The starting design is an antibody Fv that sits across several loops and strands of its target, the autoproteolytic subunit of the bacterial translesion DNA polymerase V. All structures and outcomes described here come from computational prediction, and none has been measured in an experiment.

Target sequence: MGHAQAVPLFASFVRAGFPSPAEDYIEGSLDLNRHLIRHPAATFIVRVEGESMTGAGIFPGDLLVVDRSVEPRDGHVVIAAVGGELTVKRLRGRPGAWRLVAEHPDFPPIVLDGDADDPSAAVWGVVTSAVRRLAGGG

Starting design: VH: QVQLVQSGAEVKKPGASVKVSCKGSGYTFADLFMHWVRQAPGQRLEWIGEIFPESRAARYNQKFKGRVTLTVDISASTAYMELSSLRSEDTAVYYCARIGAETNAMDIWGQGTLVTVSS VL: DVVMTQSPLSLPVTPGEPASISCRSSQSVAEDEDVNFLNWYLQKPGQSPQLLIYGASNRYSGVPDRFSGSGSGTDFTLKISRVEAEDVGVYYCMQHLLYPFTFGQGTKVEIK

In silico complex, binder last:
């Protein structure tokens, strides 16, 4: 019996180190599931393991919203199949000349094979959002 | 009633192209993946590719690279599969099938379209 | 490509008796042990395939409870507790984790 829950969205940014704006600045309400999940029938939630994407602000324990209906393009963070295992990487290049790049200096890029350069062969889905719980950790 | 209705049988010569249509009804066509699968006589089912109608993002089995194109016409709730440079081994029944939102599986299939490629 | 191997390929059964079909993948089609990207389809004579089981073990709506699926990772089983005449046809397992998606050879179930 899950149900979507809308919460207030502020009309202006809350600046770090300043008090939150008063209730009068509420722009409207936001259902986070509907905000983050544009194509429910194509979307999966994946938990991050490992540190290869910390340079992109994606850390172990994060939840990734992965949309398999989004066409992979240069610059997307993707879930990709490497050696029969799914991993999170940055996609770089163009159709026919793709590579998978970690956002961590110690990881070399992985070049996708020529005939297997089709994103359908290696790119499982495009990461559209990352969600990290901050409270309770510390 | 959710239903997928495909175009009729086709007879083609080697080297030609074929375009099979698949009209969906009874659901929101734009919101669910459409897959294409074929079955040559006496053979197993073979996945051709998928397309998400709203975004038109498509993925293809590399076996068909360069020869298959998946498209949609959302206003007509119709998906199309075009296969070019036909060979005799492309003779098969071609199916469309949608992915169910809760199952992530091909829950509704078209009736199939026989494509015969012969000299 | 992930190779899906079914056993047996031909399965004559007496009505009312159980049937069991094995499906093995050449590499894991599970993400975590609890999420299996493995479906079962039945193609009755002269018909399009129809969904029986999704996620290795979930019966699709309207599928009789004599059908059950089990397994994880690389080894999966479809069982029919009591075969009926309407169950004849070819059963296919299919993986949908790694592209291209692939099917098993099919297991032809027939009444002997």

Residues are numbered sequentially along each chain, without an antibody numbering scheme. Binder residues are marked heavy or light, and unmarked residues belong to the target.

The heavy chain mainly meets loops. Heavy F33 in CDR-H1 lies against A42, R68 and S69. In CDR-H2, heavy F52 covers H39, A42 and S69, heavy A57 touches S69, and heavy E54, S55 and R59 supply hydrogen bonds. The light chain mainly meets strands, with light E31 at L86, light F37 at F44 and W124, and light L97 at W124, while light Y99 reaches R68. Each step alters the best design so far, called the parent, and is compared with it.

## Step 1: light Y99R

Arginine replaces the CDR-L3 tyrosine that hydrogen-bonds to R68. Predicted affinity is essentially unchanged, and the starting design remains the parent. The arginine bonds to the backbone of V123 and W124 but brings its positive charge close to that of R68, so gain and repulsion may cancel.

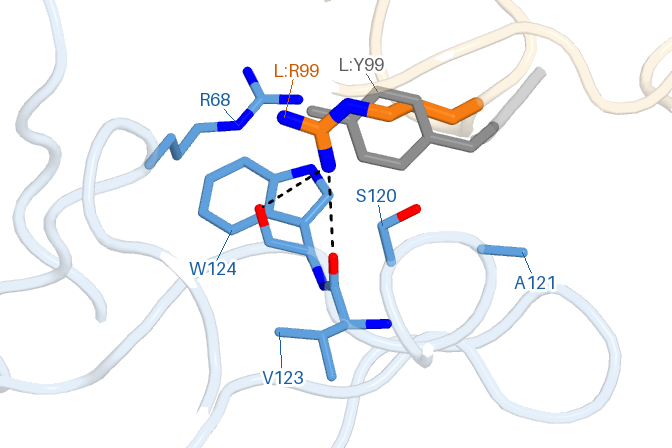
Light Y99R beside target R68, V123 and W124, with the old side chain in gray, the new one in orange and target residues in blue. Only one of the repeated predictions is pictured each time, with dashes for its possible hydrogen bonds; the discussion ignores those that don't recur across predictions.

## Step 2: heavy E54S

Heavy E54, which rests against H39 and hydrogen-bonds to it, becomes serine. The variant scores far below the parent and is set aside. Its placement on the target is too uncertain for contacts to be read. Serine is short and uncharged, and may be a poor substitute for a carboxylate next to histidine.

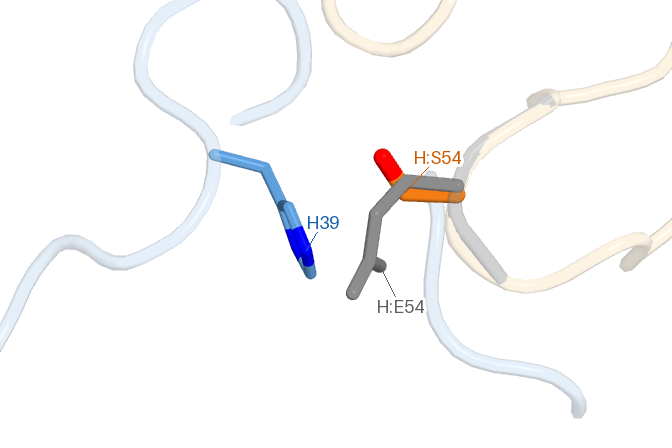
Heavy E54S near target H39, with the variant laid onto the parent's pose.

## Step 3: light F37W/L97M

Both residues touch W124: light F37 also lies on F44, and light L97 holds W124 through a backbone hydrogen bond. The pair is expected to reduce affinity greatly and is not kept. No reliable binding geometry emerges. The larger tryptophan could crowd F44 and W124, but its effect cannot be separated from that of the flexible methionine.

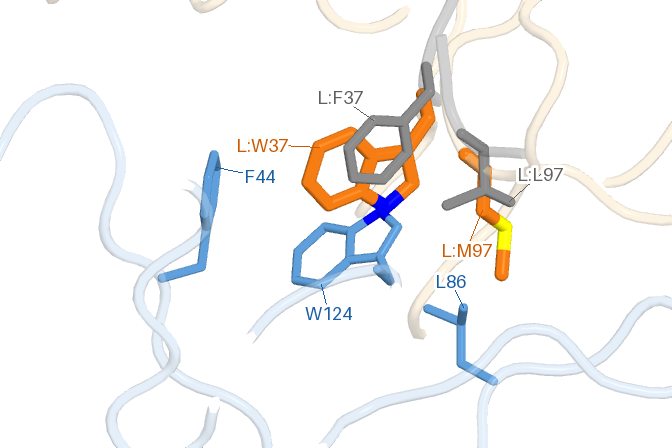
Light F37W/L97M with target F44, L86 and W124.

## Step 4: heavy S55T and light L97F

Heavy S55, hydrogen-bonded to the S69 backbone, gains a methyl group, and light L97, against W124, becomes aromatic. Predicted affinity increases, and this variant becomes the parent. Heavy T55 retains the hydrogen bond while adding contact with H39 and S69. Light F97 keeps the backbone bond to W124 and reaches L86. Extra packing around preserved hydrogen bonds is a plausible cause, although either substitution could be responsible.

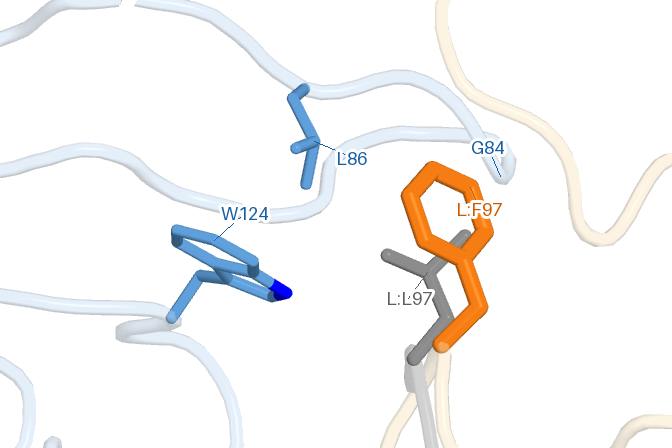
Light L97F with target G84, L86 and W124.

## Step 5: heavy A57R and light E31L

In the new parent, heavy A57 touches E71 and light E31 only grazes L86. With arginine and leucine in their places, the design scores above the parent, and both are carried forward. Heavy R57 stretches along S69, V70, E71 and P72 and forms a salt bridge with E71, whereas light L31 merely brushes I45, V46 and L86. The contacts point toward the arginine, but the paired change does not isolate it.

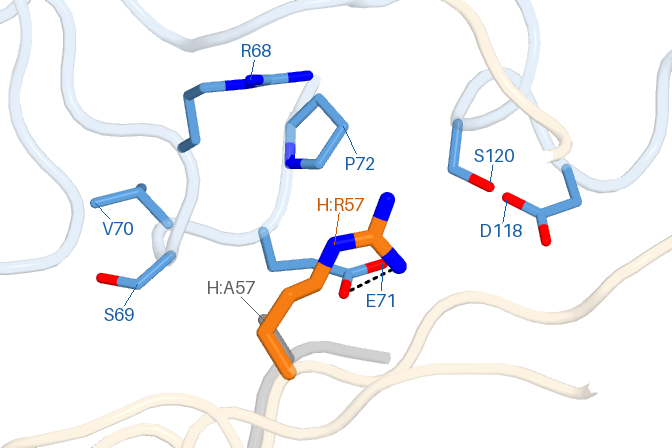
Heavy A57R with target residues R68 to P72, D118 and S120.

## Step 6: heavy E54D

The acidic side chain that hydrogen-bonds to H39 is shortened by one methylene. The variant scores level with the parent, which is retained. Aspartate still bonds to H39 and lies against it. Set beside the serine result, this suggests that the carboxylate matters more than its exact reach.

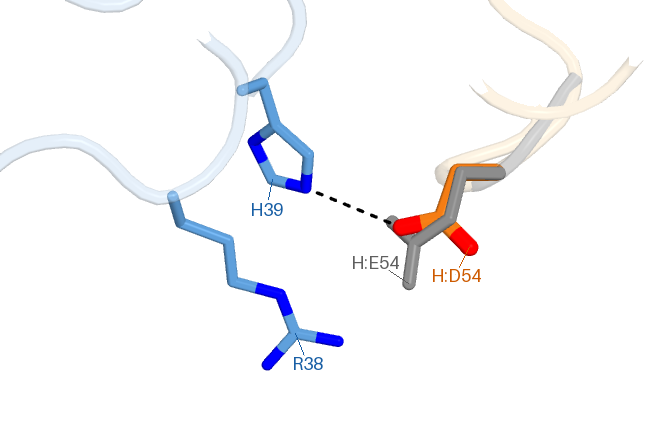
Heavy E54D next to target R38 and H39.

## Step 7: heavy R57F

Phenylalanine replaces the arginine that runs from S69 to P72 and pairs with the charge of E71. This substitution is expected to enhance affinity, and the variant takes over as parent. The ring covers the same loop residues and also meets S120. The salt bridge is therefore dispensable in the model, and a broad, flat side chain probably fits this surface better than a flexible, charged one.

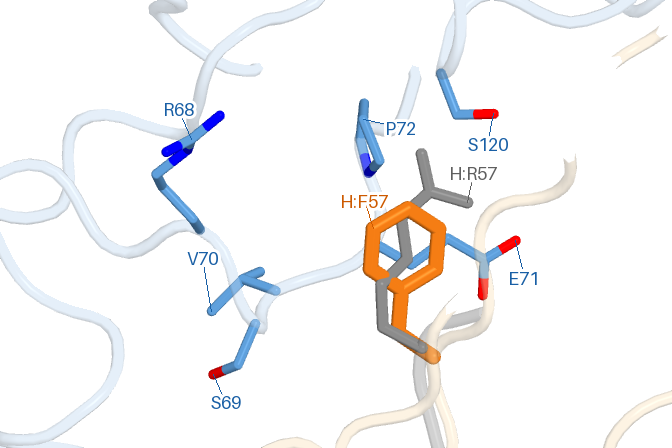
Heavy R57F with target R68 to P72 and S120, the old binder laid onto the new pose.

## Step 8: heavy E54D/A101E

Aspartate again replaces the glutamate bonded to H39, while heavy A101 in CDR-H3, in marginal contact with A41, becomes glutamate. Predicted affinity holds steady, and neither substitution is adopted. Heavy D54 keeps the hydrogen bond and heavy E101 settles against A41, but heavy T55 loses its contact with H39. These small differences appear to balance or to matter little.

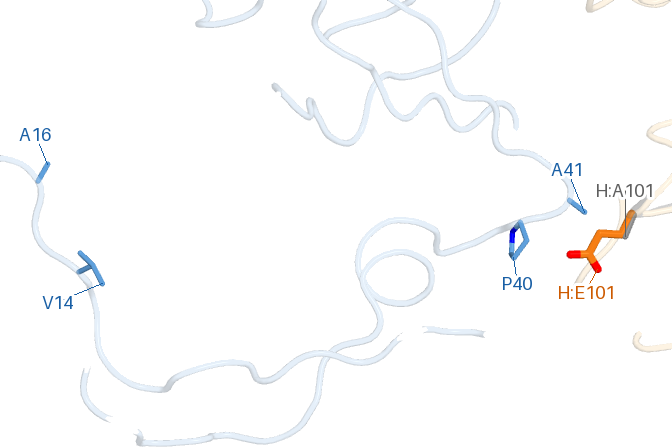
Heavy A101E with target V14, A16, P40 and A41.

## Step 9: heavy F57N

The ring spanning S69 to P72 and S120 gives way to a small amide. Predicted affinity is lower, so phenylalanine stays. Asparagine hydrogen-bonds to the S69 backbone but packs only against E71. Nearby, heavy T55 leaves H39 and heavy R59 loses its bond to the W124 backbone. A new polar contact seemingly cannot repay the lost coverage of the loop.

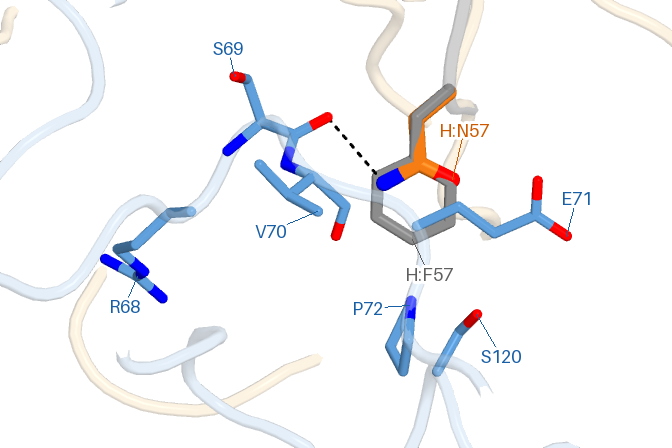
Heavy F57N with target R68 to P72 and S120.

## Step 10: heavy D31S and light F97L

Heavy D31, at the edge of A41, becomes serine, and light F97, against L86 and W124, returns to leucine. The result is comparable to the parent, which stays in place. Serine is as peripheral as aspartate, and leucine gives up L86 while preserving both packing and the backbone bond at W124. The hydrogen bond from heavy E54 to H39 also disappears, so that bond alone may not explain the preference for an acid there.

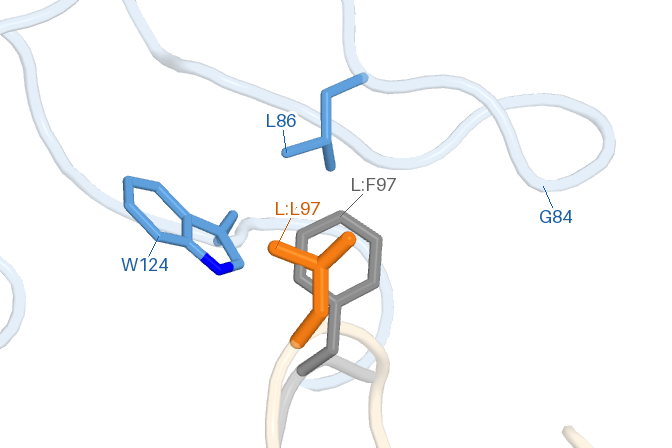
Light F97L with target G84, L86 and W124.

## Step 11: heavy D31W/F57I

Tryptophan replaces the aspartate that skims A41, and isoleucine replaces the ring lying over S69 to P72 and S120. Predicted affinity decreases sharply, and the pair is dropped. Heavy W31 still hardly meets A41, while heavy I57 retains only S69 and E71. As with asparagine, heavy T55 loses H39 and heavy R59 loses its bond to W124. This suggests that hydrophobicity without reach is insufficient at heavy position 57, although the bulky tryptophan may share responsibility.

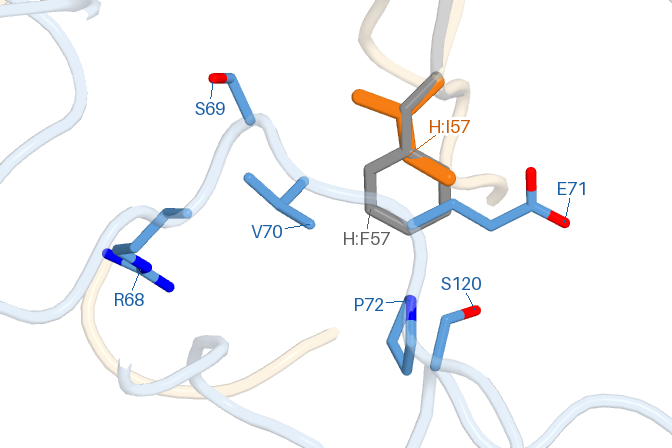
Heavy F57I with target R68 to P72 and S120.

## Step 12: heavy E102A

Heavy E102 in CDR-H3 has no consistent partner on the target and is trimmed to alanine. There is no appreciable change in predicted affinity, and the parent stands. Alanine likewise makes no lasting contact, and only minor packing differences appear elsewhere, so the charge seems to contribute little.

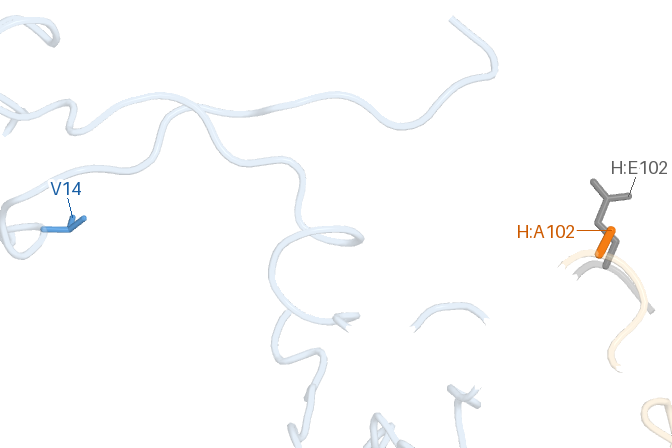
Heavy E102A with target V14.

## Step 13: light D32V

Valine replaces a CDR-L1 aspartate that lightly touches L9 and F10. The variant scores about the same as the parent and is not taken forward. Valine finds no stable contact, although the neighboring light L31 now rests on V46. This edge of the interface probably depends little on the aspartate.

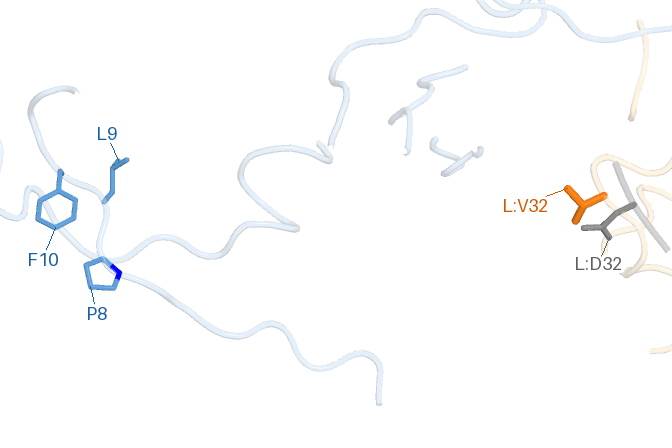
Light D32V with target P8, L9 and F10.

## Step 14: light F97L

The phenylalanine on L86 and W124 reverts to leucine, this time alone. Predicted affinity is similar, and the parent keeps phenylalanine. Leucine again maintains the packing and backbone bond at W124, so reaching L86 appears optional. This hints that heavy S55T mattered more in step 4, though the surrounding sequence has since changed.

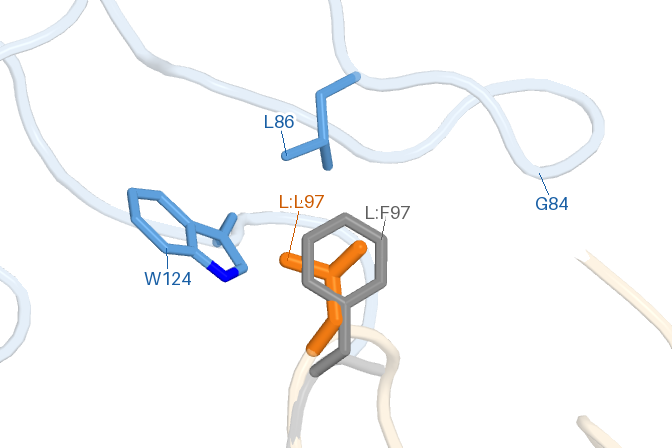
The single substitution light F97L beside target G84, L86 and W124.

## Step 15: heavy E102D

Heavy E102, still without a regular target contact, is shortened with its charge intact. The change is neutral for predicted affinity and is not retained. Aspartate does not engage the target either, which agrees with the alanine result in placing this side chain outside the working interface.

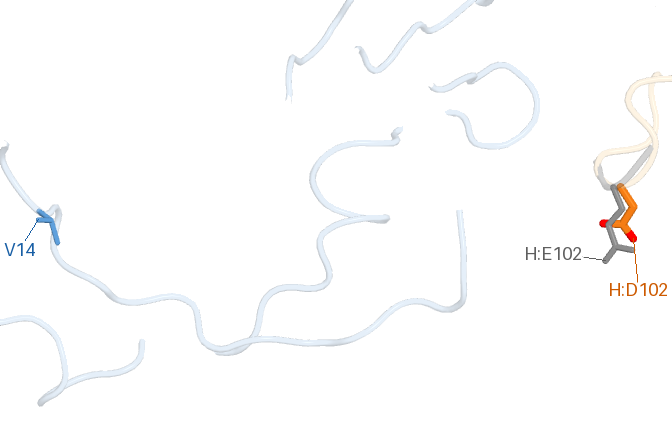
Heavy E102D with target V14.

## Step 16: light L31E/D32V

Light L31, which grazes L86, returns to glutamate, and light D32, at the fringe of L9 and F10, becomes valine. The design scores on a par with the parent and does not replace it. Light E31 only brushes E85 and L86, while light V32 now lies against V46 and W124 without evident benefit. Tolerance of the glutamate fits a larger role for heavy A57R in step 5, although valine could be masking a loss.

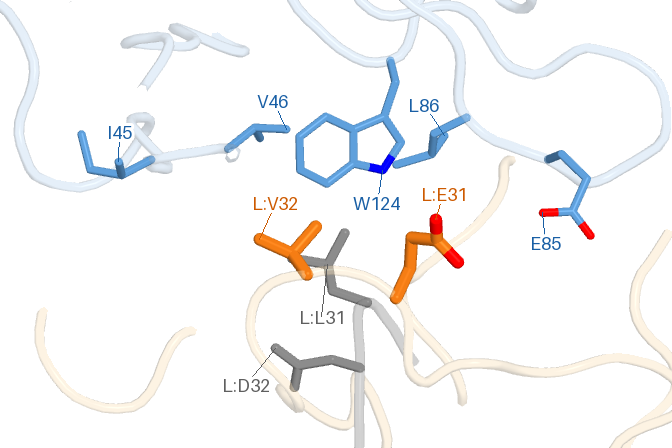
Light L31E/D32V with target I45, V46, E85, L86 and W124, the old binder laid onto the new pose.

## Step 17: heavy R59S and light L31N

Serine replaces heavy R59, which hydrogen-bonds to the backbone of R68, V123 and W124, and asparagine replaces light L31 at the margin of L86. Predicted affinity is far lower, and the parent is kept. Neither new residue holds a steady contact, and the Fv shifts on the target. Loss of the arginine is the likelier cause, since it bridges two separate stretches of target backbone, but the substitutions are not tested apart.

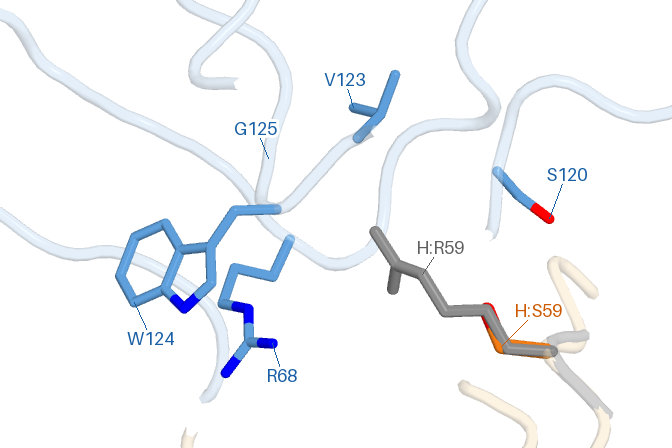
Heavy R59S with target R68, S120, V123, W124 and G125.

## The resulting design and the target's preferences

The best design of the series is the parent established in step 7. It differs from the start by heavy S55T/A57F and light E31L/L97F, its predicted affinity is far higher, and its interface is modelled with confidence.

Final design: VH: QVQLVQSGAEVKKPGASVKVSCKGSGYTFADLFMHWVRQAPGQRLEWIGEIFPETRFARYNQKFKGRVTLTVDISASTAYMELSSLRSEDTAVYYCARIGAETNAMDIWGQGTLVTVSS VL: DVVMTQSPLSLPVTPGEPASISCRSSQSVALDEDVNFLNWYLQKPGQSPQLLIYGASNRYSGVPDRFSGSGSGTDFTLKISRVEAEDVGVYYCMQHFLYPFTFGQGTKVEIK

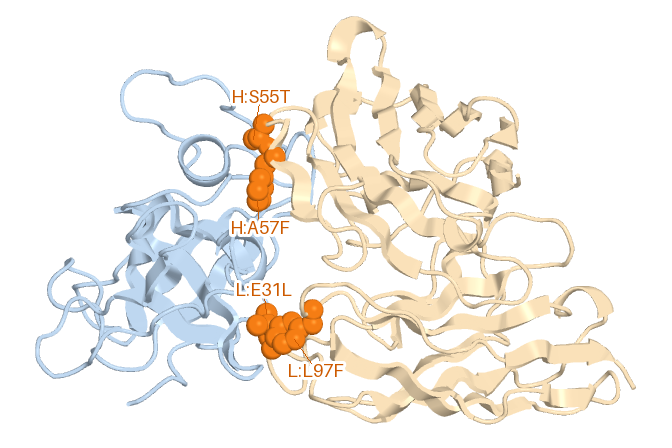
The whole final complex, with the target in pale blue, the binder in pale orange and side chains that differ from the start as orange spheres.

The predictions favor a binder whose CDR-H2 covers the target loop from R68 to P72. The clearest preference is at heavy position 57, where phenylalanine outperforms both arginine and asparagine in single substitutions, apparently through broad packing. Around it, the favored designs have an acid of either length at heavy 54 facing H39, threonine at heavy 55 bonded to the S69 backbone, and arginine at heavy 59 linking the backbone of R68 with that of V123 and W124. Support for the last two comes from paired substitutions. Heavy F33 and F52 add aromatic packing around A42 and S69, but are never varied.

On the light chain, the predictions favor hydrophobic contact with W124, from phenylalanine at light 37 and either leucine or phenylalanine at light 97. Light 99 accepts tyrosine or arginine, each with its own hydrogen bonds. Heavy 101 and 102 and light 31 and 32 appear peripheral, and added contact there brings no clear gain.

The changes to avoid, by these predictions, are serine at heavy 54 and a small polar residue at heavy 57. With less certainty about the individual cause, the same applies to isoleucine at heavy 57 with tryptophan at heavy 31, to light F37W/L97M, and to removing the arginine at heavy 59.